Researcher: The target is the ubiquitin thioesterase OTU from Papaver, possibly just one domain of it: MEGVDGIMVRRSVPSDHSCLFSAIGYVMDHDRNKATELRQVIVQKVASDPTKYTEAFLEVSNEEYCSWIQNSNTWGGAIELSILSEYYQKEIAAYHTDNVRCYVYGEDQKYTEMVLLIYDGRHYDALAISQAYGVSEEFDQTVFPVQEDKSIGRVHELALDLVNEEAR

The starting binder is a 118-residue nanobody: QVQLQESGGGLVQAGGSLRLSCAASAAPGVKLNMGWYRQAPGKERAAAAAADTGGLTYAADSVKGRFTISRDNAKNTVYLQMNSLKPEDTAVYYCAADDVLRPDKEYWGQGTQVTVSS

Here is the predicted structure of the unmutated complex.
Amino acid sequence: MEGVDGIMVRRSVPSDHSCLFSAIGYVMDHDRNKATELRQVIVQKVASDPTKYTEAFLEVSNEEYCSWIQNSNTWGGAIELSILSEYYQKEIAAYHTDNVRCYVYGEDQKYTEMVLLIYDGRHYDALAISQAYGVSEEFDQTVFPVQEDKSIGRVHELALDLVNEEAR
Amino acid sequence: QVQLQESGGGLVQAGGSLRLSCAASAAPGVKLNMGWYRQAPGKERAAAAAADTGGLTYAADSVKGRFTISRDNAKNTVYLQMNSLKPEDTAVYYCAADDVLRPDKEYWGQGTQVTVSS
């Protein structure tokens, strides 16, 4: 329970257009190979709610967006993180390396857990707590409790330290 | 469209305090990541502190422990409490925001001058 004495580690996913989905699969399901499944989750959500996912919101038609996001050669972004936060019922925090700003999805839904990603303007990877270098990824902690004050405690500072090291 | 209204700047003696406010106006449902940047004379603009809608915050090392950012989501307002001010904190302070769902669309305030005299 008090095992947050580990180190924050960046866990690489393949550098391709599905990296957002691969990183989410790792932090949520410990499986980097979820991109096809998760793209379908996006399609089903977007197609099922055209009053929310309008052309004004998506900047293309609902049908074009669904066709676009199904393609393995297209990038996911903020809209996908928002949908995946709802799908998994967890907050998602994306730590950007260039200005150390953090973008949180699902924060107003009273979820009790959060997962962390790192983003450099092009590529997403997963963030995890490991006990030490050389410890197997199977022991990574990727899901963190959200406190009543909406913080994740020391984990946030560890993520910021890693982000600052990467921005150097 | 998002508009930002800054207030609270001014002249203060070293060791003193100021509190900056930035109120954002935006369409209903727009969620904003908000923060403060500062630009000292002859220097590049640099991040000072930031807060997301969920309560995670950042402060630059040069102000950590002295500046505290907070926000009131109901008012779409972010505050920068600046304590133990030093002459090197003299700068124009800018409020900045971006839409969490469209982070490439940044919005900036006009800036407010903070001057810290010795």

How does it sit?

Modeller: Every structure and binding outcome here comes from computation, not experiment. Numbering runs sequentially along each chain, with no antibody scheme. The nanobody lies across the target's strand from V100 to Y105. CDR1 meets that strand and the acidic E107 and D108, CDR2 reaches the helix carrying H156 and L160, and CDR3 extends toward F57, E59 and A78. Each step is compared with the reference, the best design so far.

Researcher: Take L56Q in CDR2, where the leucine packs against the target's V104, M114 and H156.

Modeller: It is predicted to weaken binding greatly. Glutamine touches the target's S151 and H156 but leaves V104 and M114, and a hydrogen bond and a salt bridge disappear elsewhere. A polar amide probably suits this greasy patch poorly.

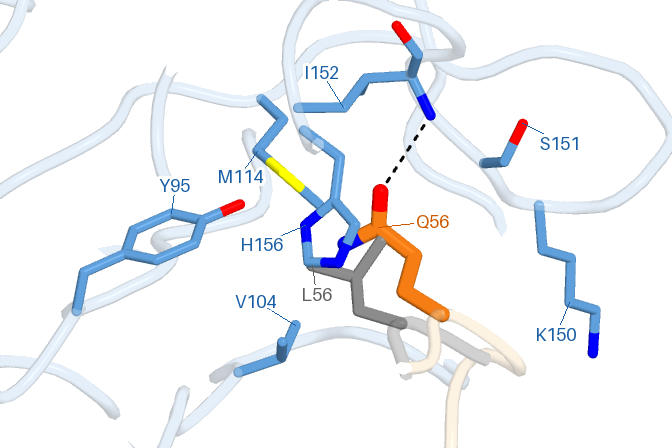
L56Q near the target's V104, M114, S151 and H156, with the old side chain gray, the new one orange and target residues blue. Each close-up shows one of several predicted models, with close polar atoms joined by dashes; the text counts only contacts that most of the models share.

Researcher: What about R102W in CDR3? The arginine hydrogen-bonds to the backbone of the target's F57.

Modeller: The predicted effect is negative. Tryptophan rests against the target's I79, but the F57 bond is gone, as is one from binder N33 to target R101. The added packing apparently cannot replace arginine's polar reach.

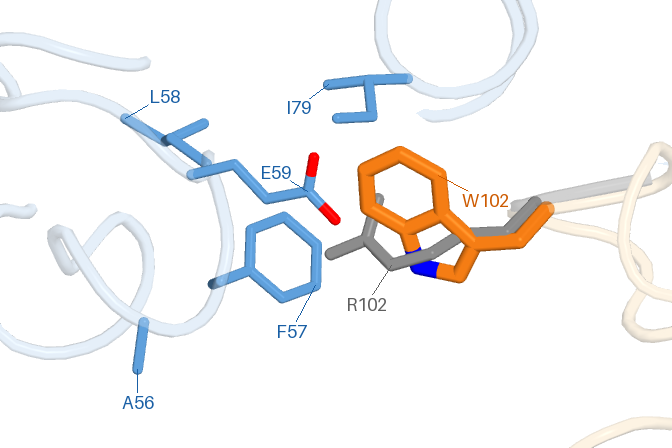
R102W beside the target's F57, E59 and I79.

Researcher: And G54M+V100T? The glycine grazes the target's E107 and K150, while the valine packs on its Y105 and bonds to it through the backbone.

Modeller: Binding is predicted to weaken sharply. No reliable pose emerges, so there are no new contacts to interpret. Methionine might crowd CDR2, or threonine might be too polar, but neither replacement can be singled out.

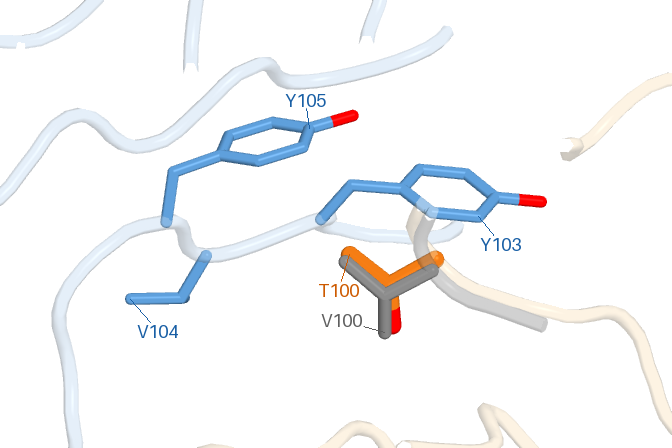
V100T, one replacement of the pair, near the target's Y103, V104 and Y105.

Researcher: The binder's K105 forms a salt bridge with the target's E59. What does K105R do?

Modeller: Predicted binding stays about the same, so the starting design remains the reference. Arginine makes the same bridge, suggesting that either positive side chain serves.

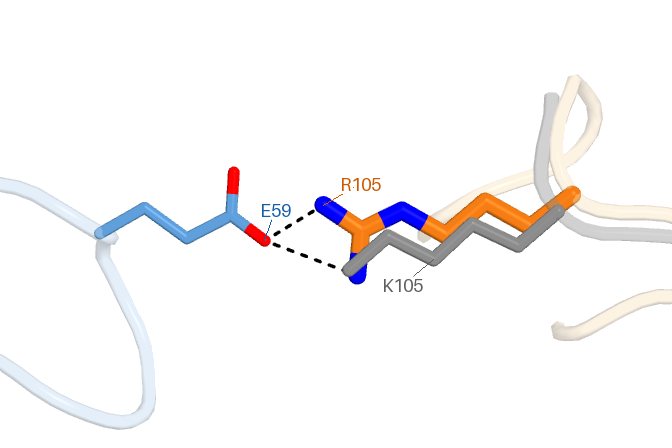
K105R with the target's E59.

Researcher: How about D52F, where the CDR2 aspartate lies against the target's V104?

Modeller: This is predicted to strengthen binding, and it becomes the reference. Phenylalanine packs on the target's R101, C102 and H156, although binder N33 loses its bonds to R101 and its packing on Y103. A ring probably fills the space between strand and helix better than a small charged group, which is costly to bury.

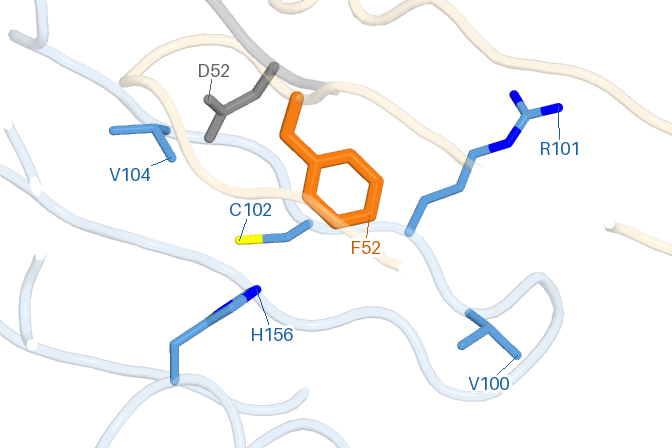
D52F among the target's R101, C102, V104 and H156.

Researcher: In this reference, binder L56 packs on the target's H156. What happens with L56H?

Modeller: The predicted effect is strongly negative. Histidine touches the target's S151, I152 and H156, and even hydrogen-bonds to the I152 backbone. Like glutamine, it is polar and leans toward S151, so leucine's hydrophobic character seems to matter more than extra contacts.

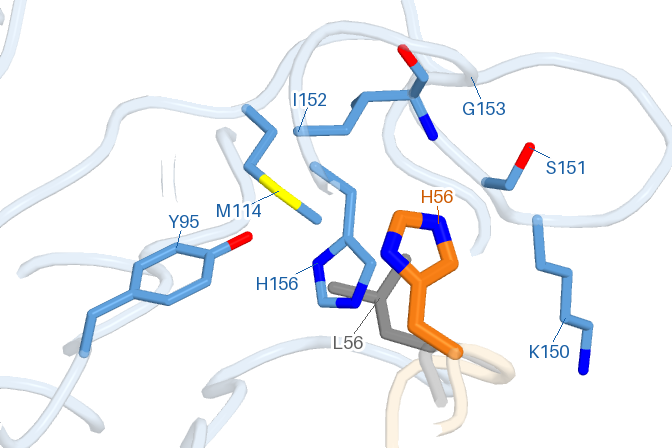
L56H near the target's S151, I152 and H156.

Researcher: Consider V100I. The binder's valine packs on the target's Y103 and Y105, with a backbone bond to Y105.

Modeller: The predicted effect is positive, and I100 joins F52 in the reference. Isoleucine keeps those contacts, and binder N33 regains its packing on Y103. The extra carbon may fit the tyrosines more snugly while preserving the beta-branching that favors an extended backbone.

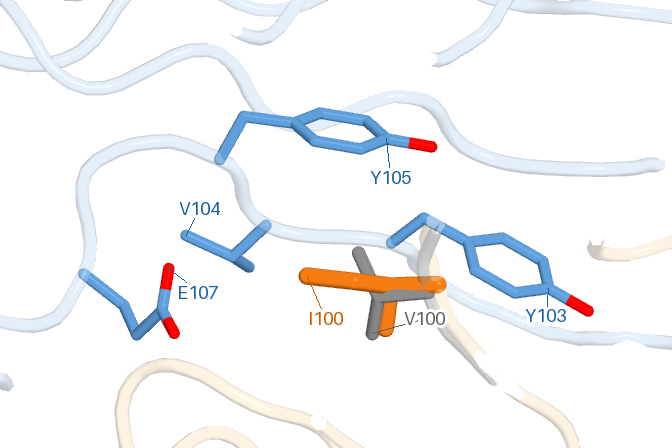
V100I against the target's Y103 and Y105.

Researcher: Binder E106 lies against the target's R101 and forms a salt bridge with it. How does E106D fare?

Modeller: There is essentially no predicted change, and the reference stands. Aspartate loses the packing but still reaches far enough for the bridge.

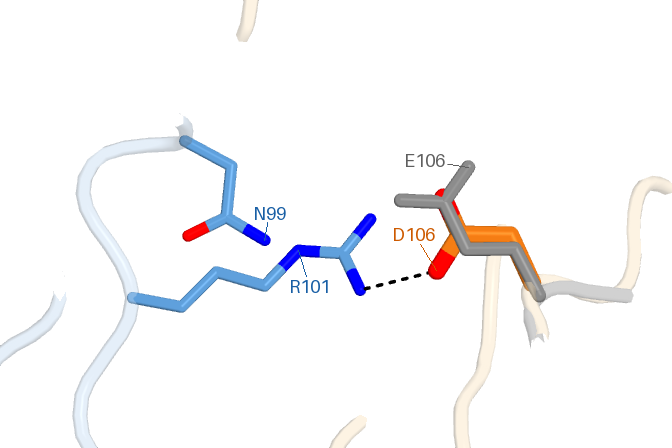
E106D near the target's N99 and R101.

Researcher: And E106S, replacing that same bridging glutamate?

Modeller: Again the predicted effect is neutral. Serine only brushes the target's R101, so this bridge appears dispensable, perhaps because binder D98 already pairs with that arginine.

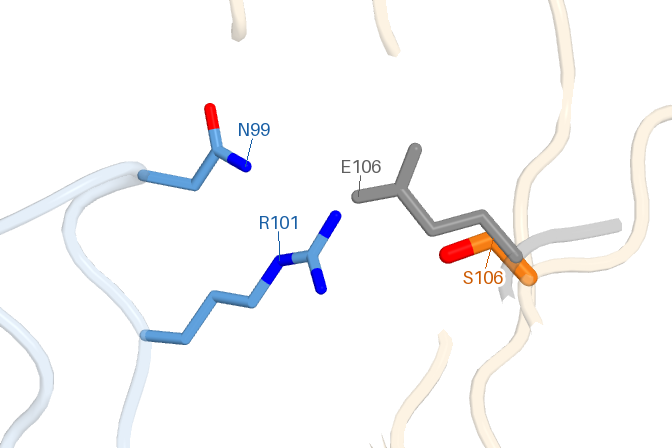
E106S near the target's N99 and R101.

Researcher: What of N33R+D98S? The asparagine bonds to the target's C102 backbone and packs on Y103. The aspartate bridges to the target's R101, and both bonds to and packs on Y103.

Modeller: Together they are predicted to weaken binding severely. The nanobody adopts a different pose, with R33 bridging to the target's E107 and S98 making no lasting contact. The original pair probably holds it in register on the strand, though this step cannot divide the blame.

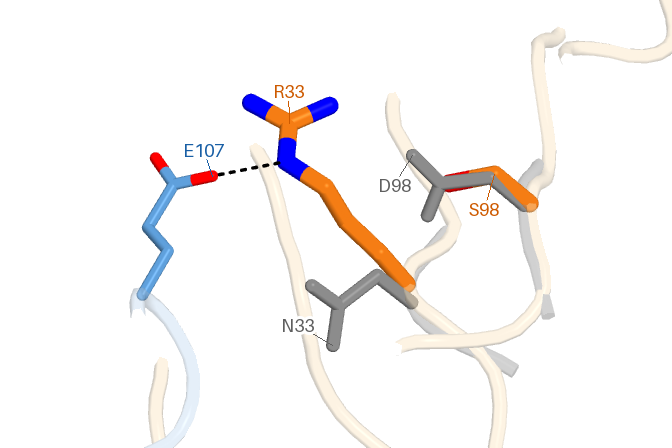
N33R+D98S near the target's E107, with the old binder laid onto the new pose.

Researcher: Binder T53 bonds to the target's V104 backbone and packs on E107. What does T53Y give?

Modeller: Predicted binding hardly moves, so threonine stays. Tyrosine only skims the target's V104, E107 and D108, and binder K31 loses its bridge to E107. The contacts don't explain why these losses cost so little.

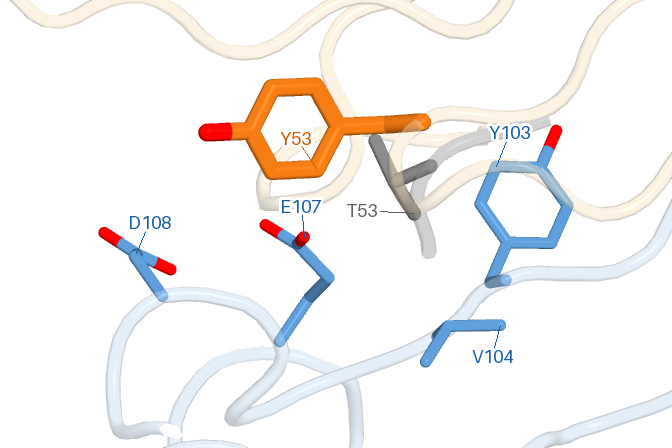
T53Y near the target's V104, E107 and D108.

Researcher: Take F52H, where the phenylalanine packs on the target's R101, C102 and H156.

Modeller: The predicted effect is large and negative. Histidine keeps R101 and C102 but loses H156, and the bridge from binder K31 to target E107 also goes. A smaller, more polar ring seems unable to span strand and helix.

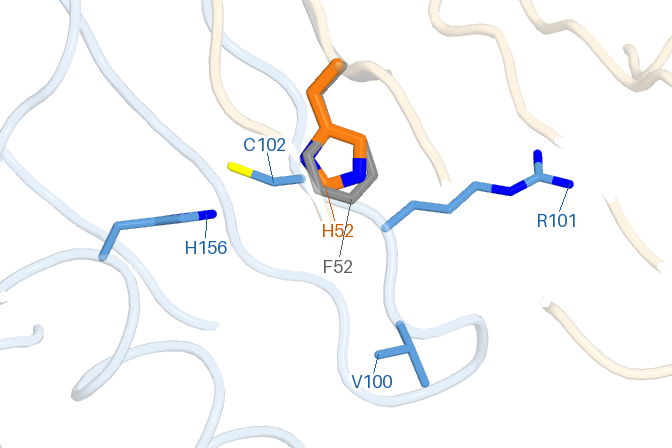
F52H among the target's R101, C102 and H156.

Researcher: What about I100L? The isoleucine packs on the target's Y103 and Y105 and bonds to Y105 through its backbone.

Modeller: It is predicted to weaken binding. Leucine makes the same contacts, so they offer no explanation. Unlike valine and isoleucine, it branches farther from the backbone, and that shape may fit less well.

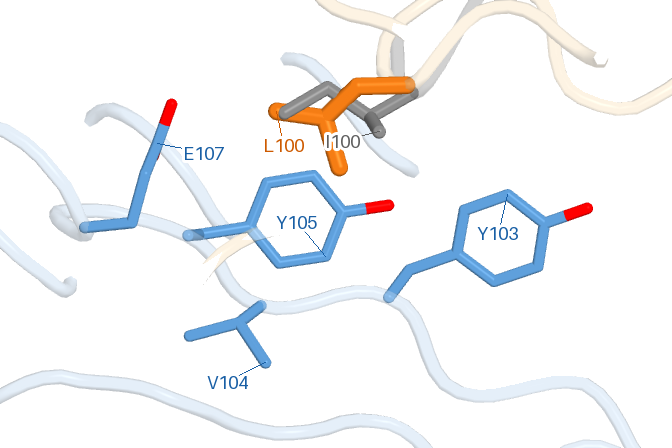
I100L against the target's Y103 and Y105.

Researcher: And F52W+E106D? The phenylalanine touches the target's R101, C102 and H156, and the glutamate packs on and bridges to R101.

Modeller: The pair is predicted to strengthen binding, and both enter the reference. Tryptophan keeps the ring's partners and adds the target's V100 and L160, while D106 retains the bridge. Binder T53 and L56 gain packing on target V104, and binder G54 gains a backbone bond to E107, though K31 loses its bridge there. Since E106D alone is neutral, the gain probably comes from the larger ring covering more hydrophobic surface.

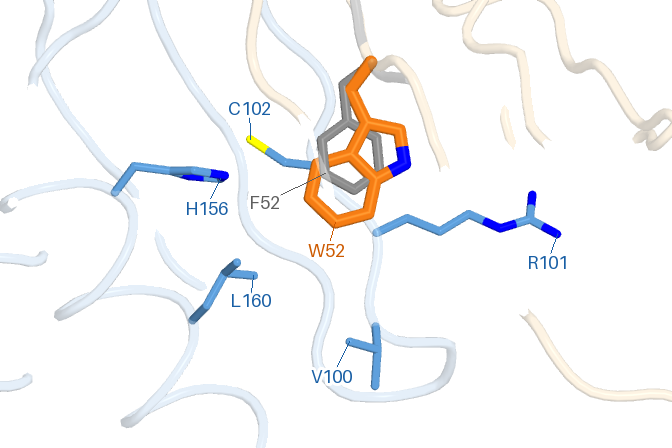
F52W, one replacement of the pair, among the target's V100, R101, C102, H156 and L160.

Researcher: Binder L101 packs on the target's F57 and I79. How does L101I compare?

Modeller: The predicted effect is negligible, and leucine stays. Isoleucine touches the same two residues, so this patch seems to accept either shape.

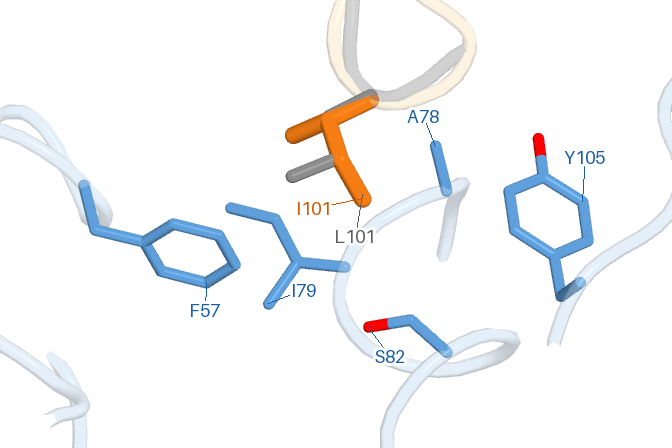
L101I beside the target's F57 and I79.

Researcher: Consider N33Q, where the asparagine bonds to the target's C102 backbone and packs on Y103.

Modeller: Binding is predicted to weaken substantially. Glutamine still packs on Y103, but the C102 bond is lost. The extra methylene probably carries the amide out of position.

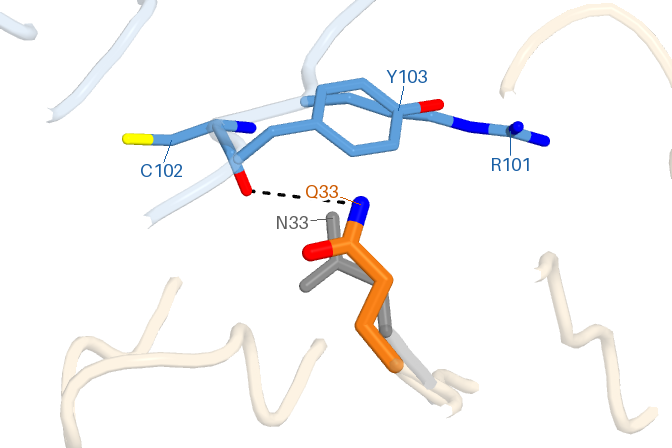
N33Q near the target's R101, C102 and Y103.

Researcher: What about I100L+R102Q? The isoleucine packs on the target's Y103 and Y105, with a backbone bond to Y105. The arginine now bonds to the target's A56 and F57 backbones, and lies against E59 in a salt bridge.

Modeller: The predicted effect is heavily negative. Leucine keeps isoleucine's contacts and adds target V104, but glutamine merely grazes E59. Binder Y37 also loses a bond to target R101, and binder T53 its packing on V104 and E107. I100L alone does less harm, albeit on an earlier reference, so losing arginine's charge and reach probably adds to the damage.

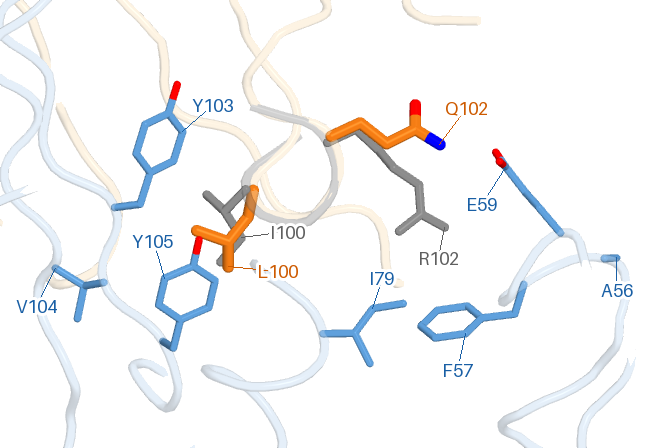
I100L+R102Q near the target's A56, F57, E59, Y103 and Y105.

Researcher: Which design comes out best overall?

Modeller: The one carrying D52W+V100I+E106D. It is predicted to bind far better than the start, with a confidently modelled interface. Its sequence is: QVQLQESGGGLVQAGGSLRLSCAASAAPGVKLNMGWYRQAPGKERAAAAAAWTGGLTYAADSVKGRFTISRDNAKNTVYLQMNSLKPEDTAVYYCAADDILRPDKDYWGQGTQVTVSS

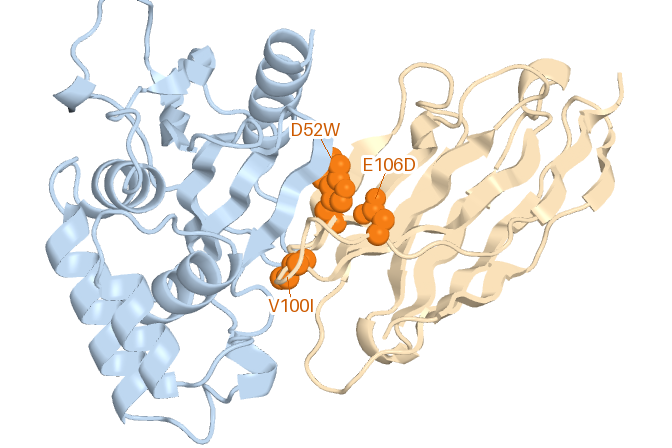
The whole final complex, with the target pale blue, the binder pale orange and the side chains that differ from the start as orange spheres.

Researcher: So what does this target want from a binder?

Modeller: The predictions favor hydrophobic CDR2 side chains between the target's strand and its H156 helix: a large aromatic at binder position 52, with tryptophan the best tried, and leucine at 56. In CDR3 they favor isoleucine at 100, against the target's Y103 and Y105, and arginine at 102, reaching the target's E59 and nearby backbone. Along the strand they favor a short asparagine at binder 33, bonded to target C102. Binder D98, paired with target R101 and Y103, looks worth keeping, though it is never replaced alone.

Binder positions 53, 101, 105 and 106 tolerate the replacements tried. The predictions argue against polar side chains at 52 or 56, a longer one at 33, leucine at 100 and uncharged ones at 102.